# Editing a minibinder against a polymerase beta nucleotidyltransferase domain-containing protein

Target sequence: MVQIEKQDLLILRSILGKYPYKFYAYGSRIKGNAKKFSDLDLCIMDDINYEVLLKIREALDESDISIHIDIKRWNIDMNEDFRSLIKNDLILFH

Starting binder sequence: STFSPAERRFLRKELTYRKQVVRATRAFVERGFAEIAALGLGEEGTARLRMQVHQQAEVKFAGAVARLRRMRVELQRIPDADQ

The predicted pose of the binder on its target:
């Protein structure tokens, strides 16, 4: 279960739904130990053009979502040791 | 809302910086691509240099986000600065 306010969740799903990518959640907000200011950590396993990734990040930052959303590319932005650590805990978010 | 008025003001400041980071990252990519185009390289050479621009852009983006996270920790130690 992802630890996020309902209003933020609705906005987030609306933005991400414009794109054909699957977004997976990890980190403190899926483990139930998120702090008040914790980012929501997402990753994309699909191939994505970097400039499209920047557009998604911009759309999220310009929205009314109350927390910061961090997005990384699984194959490019995350090292193998970290991927191995979290691979069985990912939650398909979108 | 789960945030105090002071917390909301300071999160808005962080949001402003994050918007600037994304815009600066996009501008960095645009400048890099324009410089590469001016070199008159072939398709393979252009693609290779554009990939390097993307890699450099992400390093800058990630570094800026890390700096904002450090600022977040320090600002949490300051009682409501707008009082």
């Amino acid at each position: 279960m992802v630890q996020i306010e309902k209003q933020d969740l609705l906005i987030l799903r609306s933005i991400l739904g414009k794109y054909p990518y699957k977004f997976y959640a990890y980190g403190s907000r899926i483990k139930g130990n998120a702090k008040k200011f914790s980012d929501l950590d997402l990753c994309i396993m699909d191939d994505i053009n970097y400039e499209v990734l920047l557009k998604i990040r911009e759309a999220l930052d310009e929205s009314d979502i109350s927390i910061h959303i961090d997005i990384k590319r699984w194959n490019i932005d995350m090292n193998e040791d970290f991927r191995s650590l979290i691979k069985n805990d990912l939650i398909l978010f979108h | 809302s789960t945030f105090s008025p002071a917390e909301r003001r300071f999160l808005r400041k962080e949001l402003t910086y994050r918007k600037q980071v994304v815009r600066a990252t996009r501008a960095f990519v645009e400048r890099g691509f324009a410089e590469i185009a001016a070199l008159g390289l072939g398709e393979e050479g252009t693609a290779r240099l554009r990939m390097q621009v993307h890699q450099q852009a992400e390093v800058k983006f990630a570094g800026a986000v890390a700096r904002l996270r450090r600022m977040r920790v320090e600002l949490q130690r300051i009682p409501d600065a707008d009082q």

The site on this nucleotidyltransferase domain-containing protein included a loop bearing Lys36 and Phe37, an acid-rich helical stretch from Tyr50 to Glu62, and the following loop through His68. The 83-residue binder lay across it with an N-terminal loop and two helices. All structures and outcomes here came from computation, not measurement.

## Design 1: leucine in place of Phe61

Versus the starting design, the variant with leucine in place of Phe61 was predicted to be a far weaker binder. Phe61, on helix 2, had rested against target Arg57. An aromatic face suits arginine's flat, charged group in a way leucine cannot, which may explain the loss, but the variant could not be placed reliably on the target. Phe61 stayed.

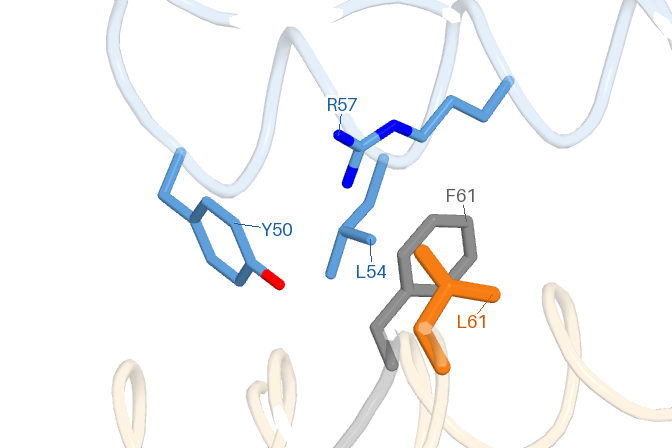
Leucine (orange) in place of binder Phe61 (gray), with target Tyr50, Leu54 and Arg57 (blue). Dashes in these pictures mark polar contacts in a single prediction; the text counts only contacts that most of the models share.

## Design 2: isoleucine in place of Phe10

According to the prediction, isoleucine in place of Phe10 made little difference to binding. On helix 1, Phe10 had no consistent partner, whereas isoleucine reached target Phe37. Meanwhile binder Glu14 lost touch with target His68, and binder Arg18 lost its salt bridge to target Asp39. These changes may have cancelled out, and the edit was dropped.

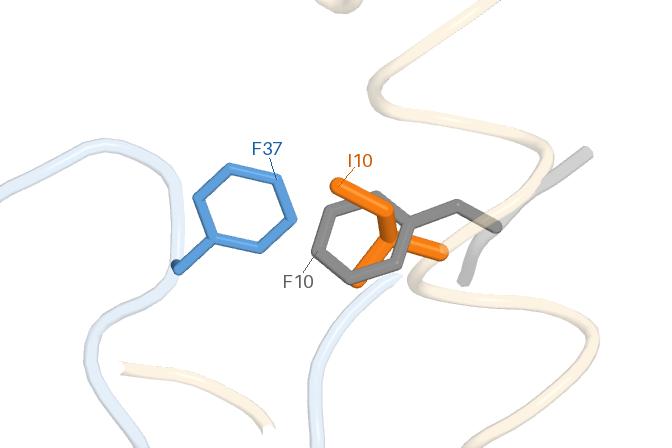
Isoleucine in place of binder Phe10, with target Phe37.

## Design 3: alanine in place of Val22

Alanine in place of Val22 was flagged by the prediction as probably tighter than the starting design. This helix 1 position traded target Glu58 for Asp61 as the binder shifted. Binder Leu11 and Leu15 reached target Ser66 and Asp64, respectively, and binder Arg18 exchanged its salt bridge to target Asp39 for a hydrogen bond to the backbone of target Leu60.

Binder Glu14 parted from target His68, and binder Leu15 from target Asp61. The smaller side chain plausibly let the helix settle into a better position overall. Ala22 was carried forward.

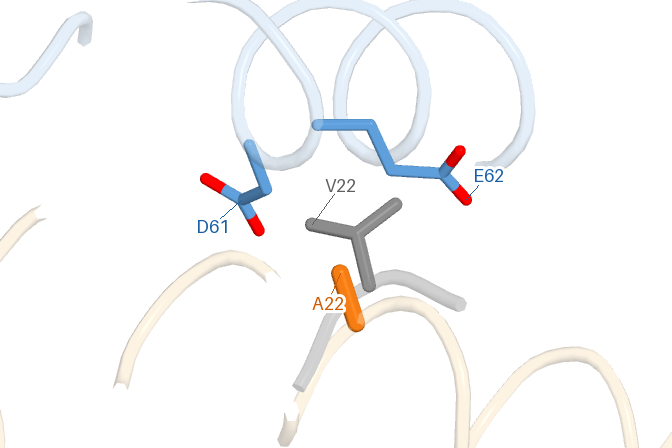
Alanine in place of binder Val22, with target Asp61 and Glu62 and the old binder overlaid on the new pose.

## Design 4: asparagine in place of Asp80

According to the structural model, asparagine in place of Asp80 left binding essentially unaffected. Asp80, near the end of helix 2, had only grazed target Lys36, and neutral asparagine found no lasting partner. The charge seemed to contribute little in this design, and Asp80 stayed.

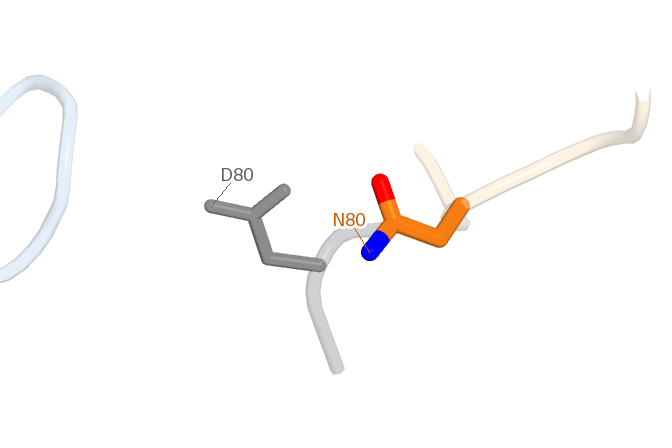
Asparagine in place of binder Asp80, with the old binder overlaid on the new pose and no target residue near enough to draw.

## Design 5: methionine in place of Phe10, histidine in place of Lys19

Versus the best design so far, the variant with methionine in place of Phe10 and histidine in place of Lys19 was predicted to be the stronger binder. Neither residue at position 10 engaged the target consistently. Further along helix 1, Lys19 had touched target Glu62 and formed a salt bridge with target Asp64. Histidine kept the former contact and replaced the bridge with hydrogen bonds to the target backbone at Glu62 and Ser63. Both edits were carried forward, though neither could be credited alone.

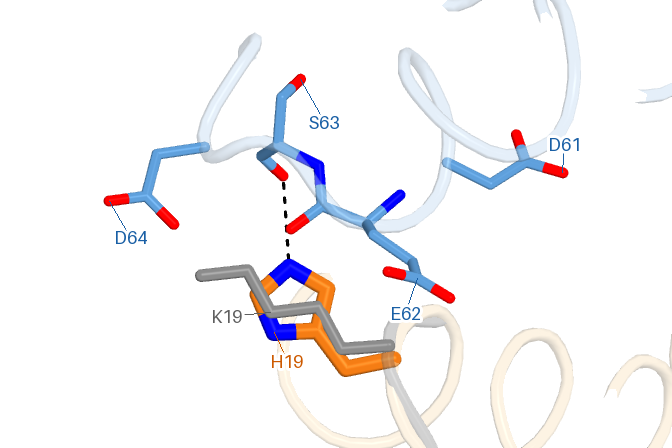
Histidine in place of binder Lys19, with target Asp61, Glu62, Ser63 and Asp64.

## Design 6: tyrosine in place of Phe3

According to the prediction, the variant with tyrosine in place of Phe3 bound about as well as the best design so far. In the N-terminal loop, the ring still lay against target Lys36 and Phe37, and its new hydroxyl hydrogen-bonded to target Ser66. Binder Thr2 gained a backbone hydrogen bond with target Lys36, while binder Ser1 lost its own with target Glu5. New hydrogen bonds often just replace bonds to water, which may explain the flat result. Phe3 stayed.

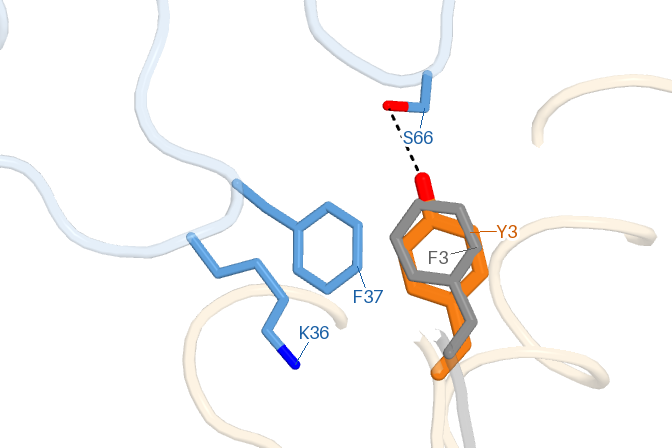
Tyrosine in place of binder Phe3, with target Lys36, Phe37 and Ser66.

## Design 7: serine in place of Arg18

Serine in place of Arg18 was flagged as far looser in predicted binding than the best design so far. From helix 1, Arg18 had lain against target Asp61 and hydrogen-bonded to the target backbone at Leu60, Asp61, Ser63 and Ile65. Carbonyl oxygens exposed at a helix end welcome a positive hydrogen-bond donor, and serine was presumably too short to serve them. No dependable binding pose emerged, and Arg18 stayed.

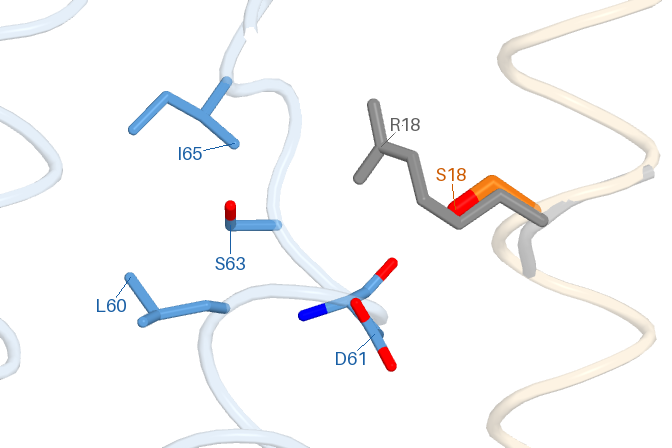
Serine in place of binder Arg18, overlaid on the earlier pose, with target Leu60, Asp61, Ser63 and Ile65.

## Design 8: alanine in place of Pro79

According to the structural model, alanine in place of Pro79 increased binding. Proline had made no persistent contact from the end of helix 2, whereas alanine nestled against target Lys36 and Phe37. Target Lys36 also gained a backbone hydrogen bond with binder Thr2 and closer packing with binder Glu7, while binder Gln76 moved its packing from target Phe37 to Lys35. Proline lacks the amide hydrogen a helix uses, so alanine may have steadied this end against the target loop. Ala79 was carried forward.

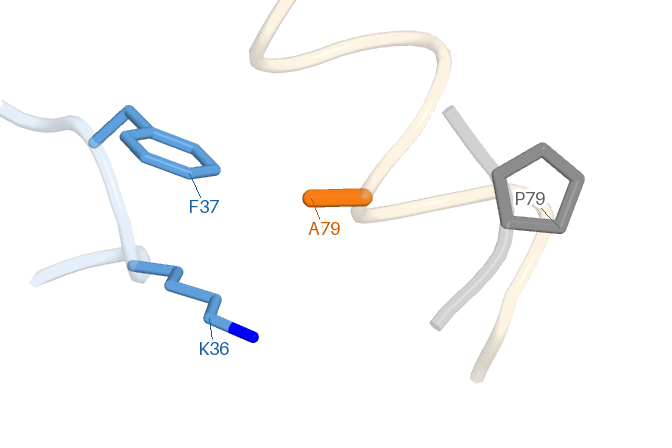
Alanine in place of binder Pro79, with target Lys36 and Phe37 and the old binder overlaid on the new pose.

## Design 9: glutamine in place of Glu7, lysine in place of Arg18

Versus the best design so far, the variant with glutamine in place of Glu7 and lysine in place of Arg18 was predicted to be about equally good. On helix 1, glutamine turned the salt bridge with target Lys36 into a hydrogen bond and still touched target Phe37. Lysine stayed against target Asp61 but, of arginine's backbone bonds, kept only that to target Ile65.

Binder His19 gained a hydrogen bond to target Asp64, and binder Ala79 lost target Lys36. A long, positive side chain seemed sufficient at position 18, at least in this pairing. Neither edit was kept.

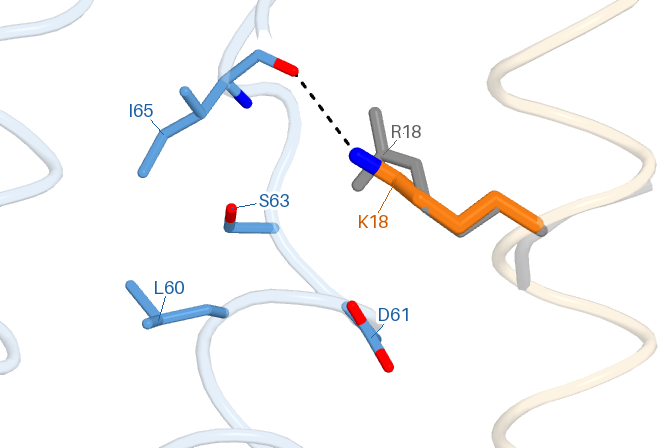
Lysine in place of binder Arg18, with target Leu60, Asp61, Ser63 and Ile65.

## Design 10: aspartate in place of Arg18

According to the prediction, the variant with aspartate in place of Arg18 bound far worse than the best design so far. Its placement was too uncertain to read contacts from. Short and negative, aspartate could not donate arginine's hydrogen bonds and was probably repelled by the target's acidic surface. Arg18 stayed.

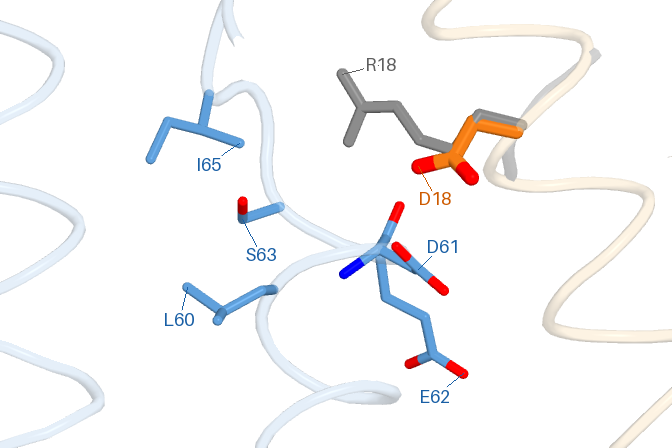
Aspartate in place of binder Arg18, overlaid on the earlier pose, with target Leu60, Asp61, Glu62, Ser63 and Ile65.

## Design 11: valine in place of Ala22

Valine in place of Ala22, a reversion, was flagged by the prediction as probably far looser than the best design so far. Valine touched target Glu58 as well as Asp61, and the binder shifted. Binder His19 gained a hydrogen bond to target Asp61, and binder Arg26 reached target Glu51 and Leu54.

However, binder Glu7, Leu11 and Leu15 lost their packing against target Lys36, Ser66 and Asp64, respectively. Together with design 3, this suggested that valine's branched bulk levered helix 1 off the target loops. Ala22 stayed.

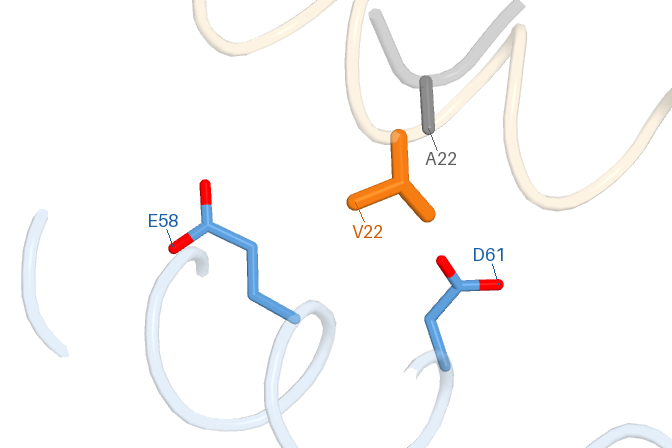
Valine in place of binder Ala22, with target Glu58 and Asp61 and the old binder overlaid on the new pose.

## Design 12: lysine in place of His19

According to the structural model, lysine in place of His19 left binding about the same. Lysine gave up the hydrogen bonds to the target backbone and restored the salt bridge with target Asp64, while binder Ala22 moved from target Asp61 to Glu62. Either arrangement seemed to suit this acidic patch, so the contacts left the gain in design 5 unexplained. His19 stayed.

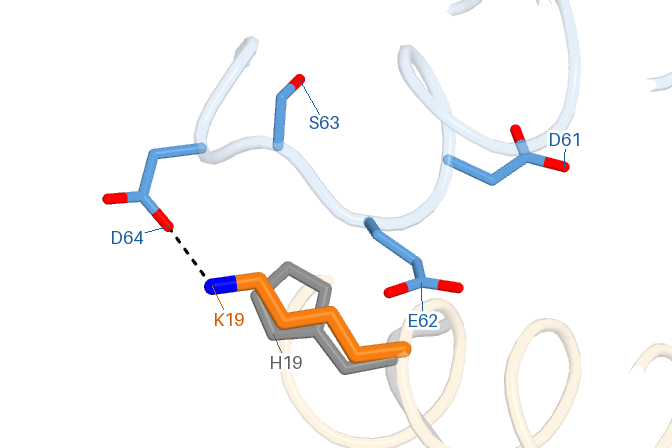
Lysine in place of binder His19, with target Asp61, Glu62, Ser63 and Asp64.

## Design 13: tryptophan in place of Phe3

Versus the best design so far, the variant with tryptophan in place of Phe3 was predicted to be a comparable binder. The larger ring kept target Phe37 and Ser66 and reached target Gln7, but both it and binder Glu7 lost packing against target Lys36. Extra size apparently just redistributed contacts, and Phe3 stayed.

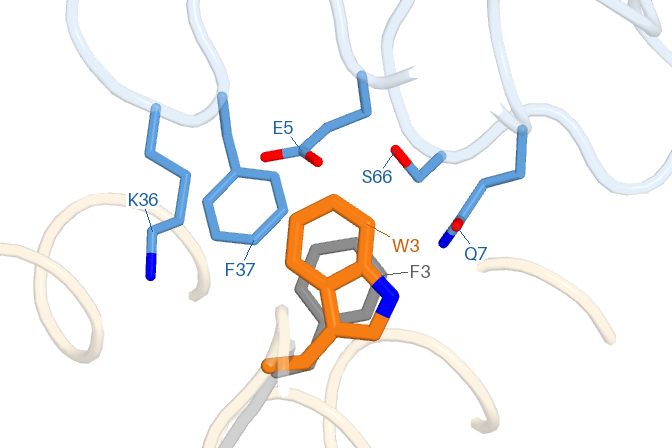
Tryptophan in place of binder Phe3, with target Glu5, Gln7, Lys36, Phe37 and Ser66.

## Design 14: methionine in place of Phe33

According to the prediction, the variant with methionine in place of Phe33 bound much like the best design so far. Both side chains merely brushed target Glu51 from helix 1, although binder Arg50 now leaned against that residue. The position appeared peripheral, and the edit was dropped.

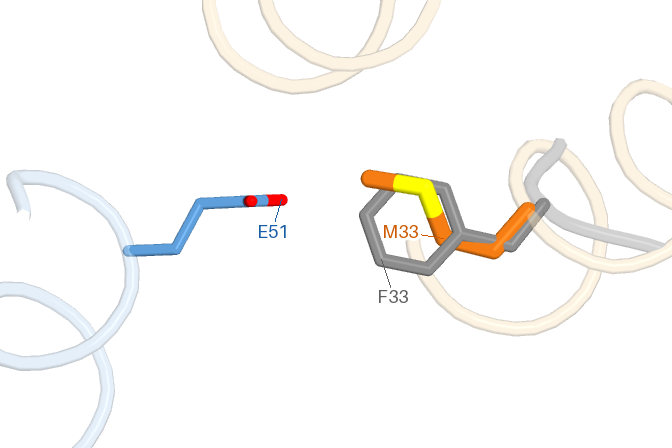
Methionine in place of binder Phe33, with target Glu51.

## Design 15: leucine in place of Phe3, glutamine in place of Glu7

Leucine in place of Phe3 with glutamine in place of Glu7 was flagged by the prediction as probably indistinguishable from the best design so far. Leucine held target Phe37 but not Lys36 or Ser66. Glutamine made only a hydrogen bond to target Lys36, which binder Ala79 no longer touched. Neither the ring nor the charge seemed essential while a hydrophobic contact and a polar one remained. Neither edit was kept.

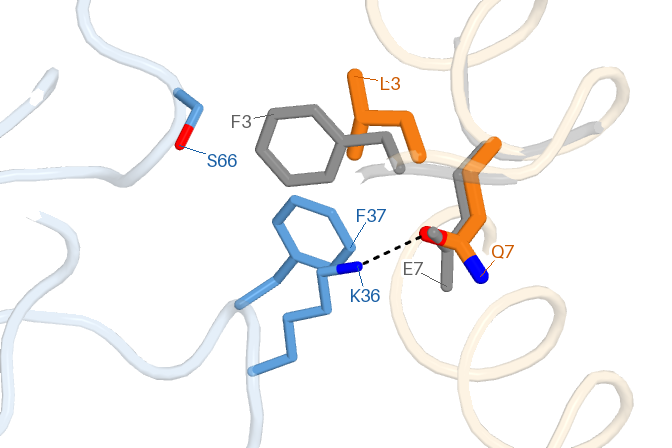
Leucine and glutamine in place of binder Phe3 and Glu7, with target Lys36, Phe37 and Ser66.

## Design 16: threonine in place of Gln76

According to the structural model, threonine in place of Gln76 left binding largely unaffected. From helix 2, glutamine had lain against target Lys35 and hydrogen-bonded to the backbone of target Phe37. The shorter threonine scarcely reached either, suggesting that those contacts were dispensable. Gln76 stayed.

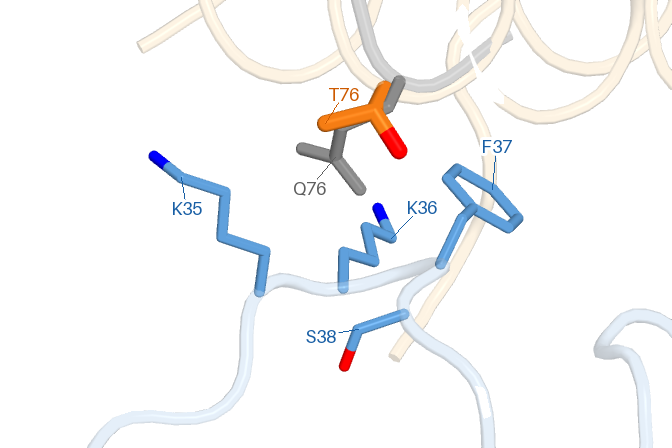
Threonine in place of binder Gln76, with target Lys35, Lys36, Phe37 and Ser38.

## Design 17: tyrosine in place of Glu7

Versus the best design so far, the variant with tyrosine in place of Glu7 was predicted to be a far weaker binder. Tyrosine still touched target Phe37, but target Lys36 lost its salt bridge and its contacts with binder Thr2 and Ala79. Since glutamine had been tolerated in paired edits, lost charge alone was an unlikely cause. More plausibly, the bulky ring left that lysine without a polar partner and disturbed its surroundings. Glu7 stayed.

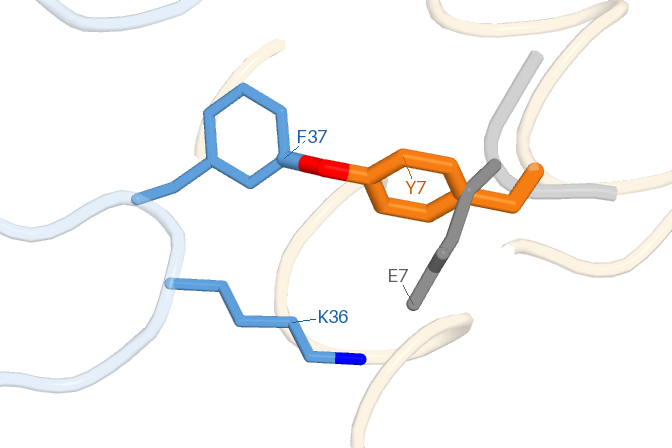
Tyrosine in place of binder Glu7, with target Lys36 and Phe37.

## The final design

Design 8 was the best overall, carrying Met10, His19, Ala22 and Ala79. It was predicted to bind far better than the starting design, with a confidently modelled interface.

Final binder sequence: STFSPAERRMLRKELTYRHQVARATRAFVERGFAEIAALGLGEEGTARLRMQVHQQAEVKFAGAVARLRRMRVELQRIADADQ

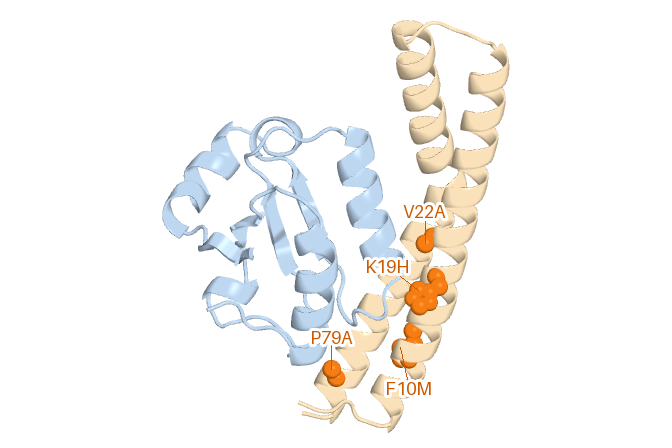
The final complex, with the target pale blue, the binder pale orange and the side chains that differ from the start as orange spheres.

## What this target wants from a binder

The predictions favored a long, positive donor at binder position 18, facing the target backbone from Leu60 to Ile65. Arginine served, as did lysine in a paired edit. They also favored small alanine at position 22, which apparently let binder Leu11 and Leu15 reach the neighboring target loop. Position 19 accepted histidine or lysine.

Around target Lys36 and Phe37, the predictions favored alanine over proline at binder position 79 and a flexible hydrogen-bond acceptor at position 7, either glutamate or, in paired edits, glutamine. Position 3 accepted each aromatic or hydrophobic residue tried, and the edits at 33, 76 and 80 mattered little.

The binder changes to avoid, by prediction, were serine or aspartate at 18, valine at 22 and tyrosine at 7. Leucine at 61 was also strongly disfavored, though it was tried only in the starting design.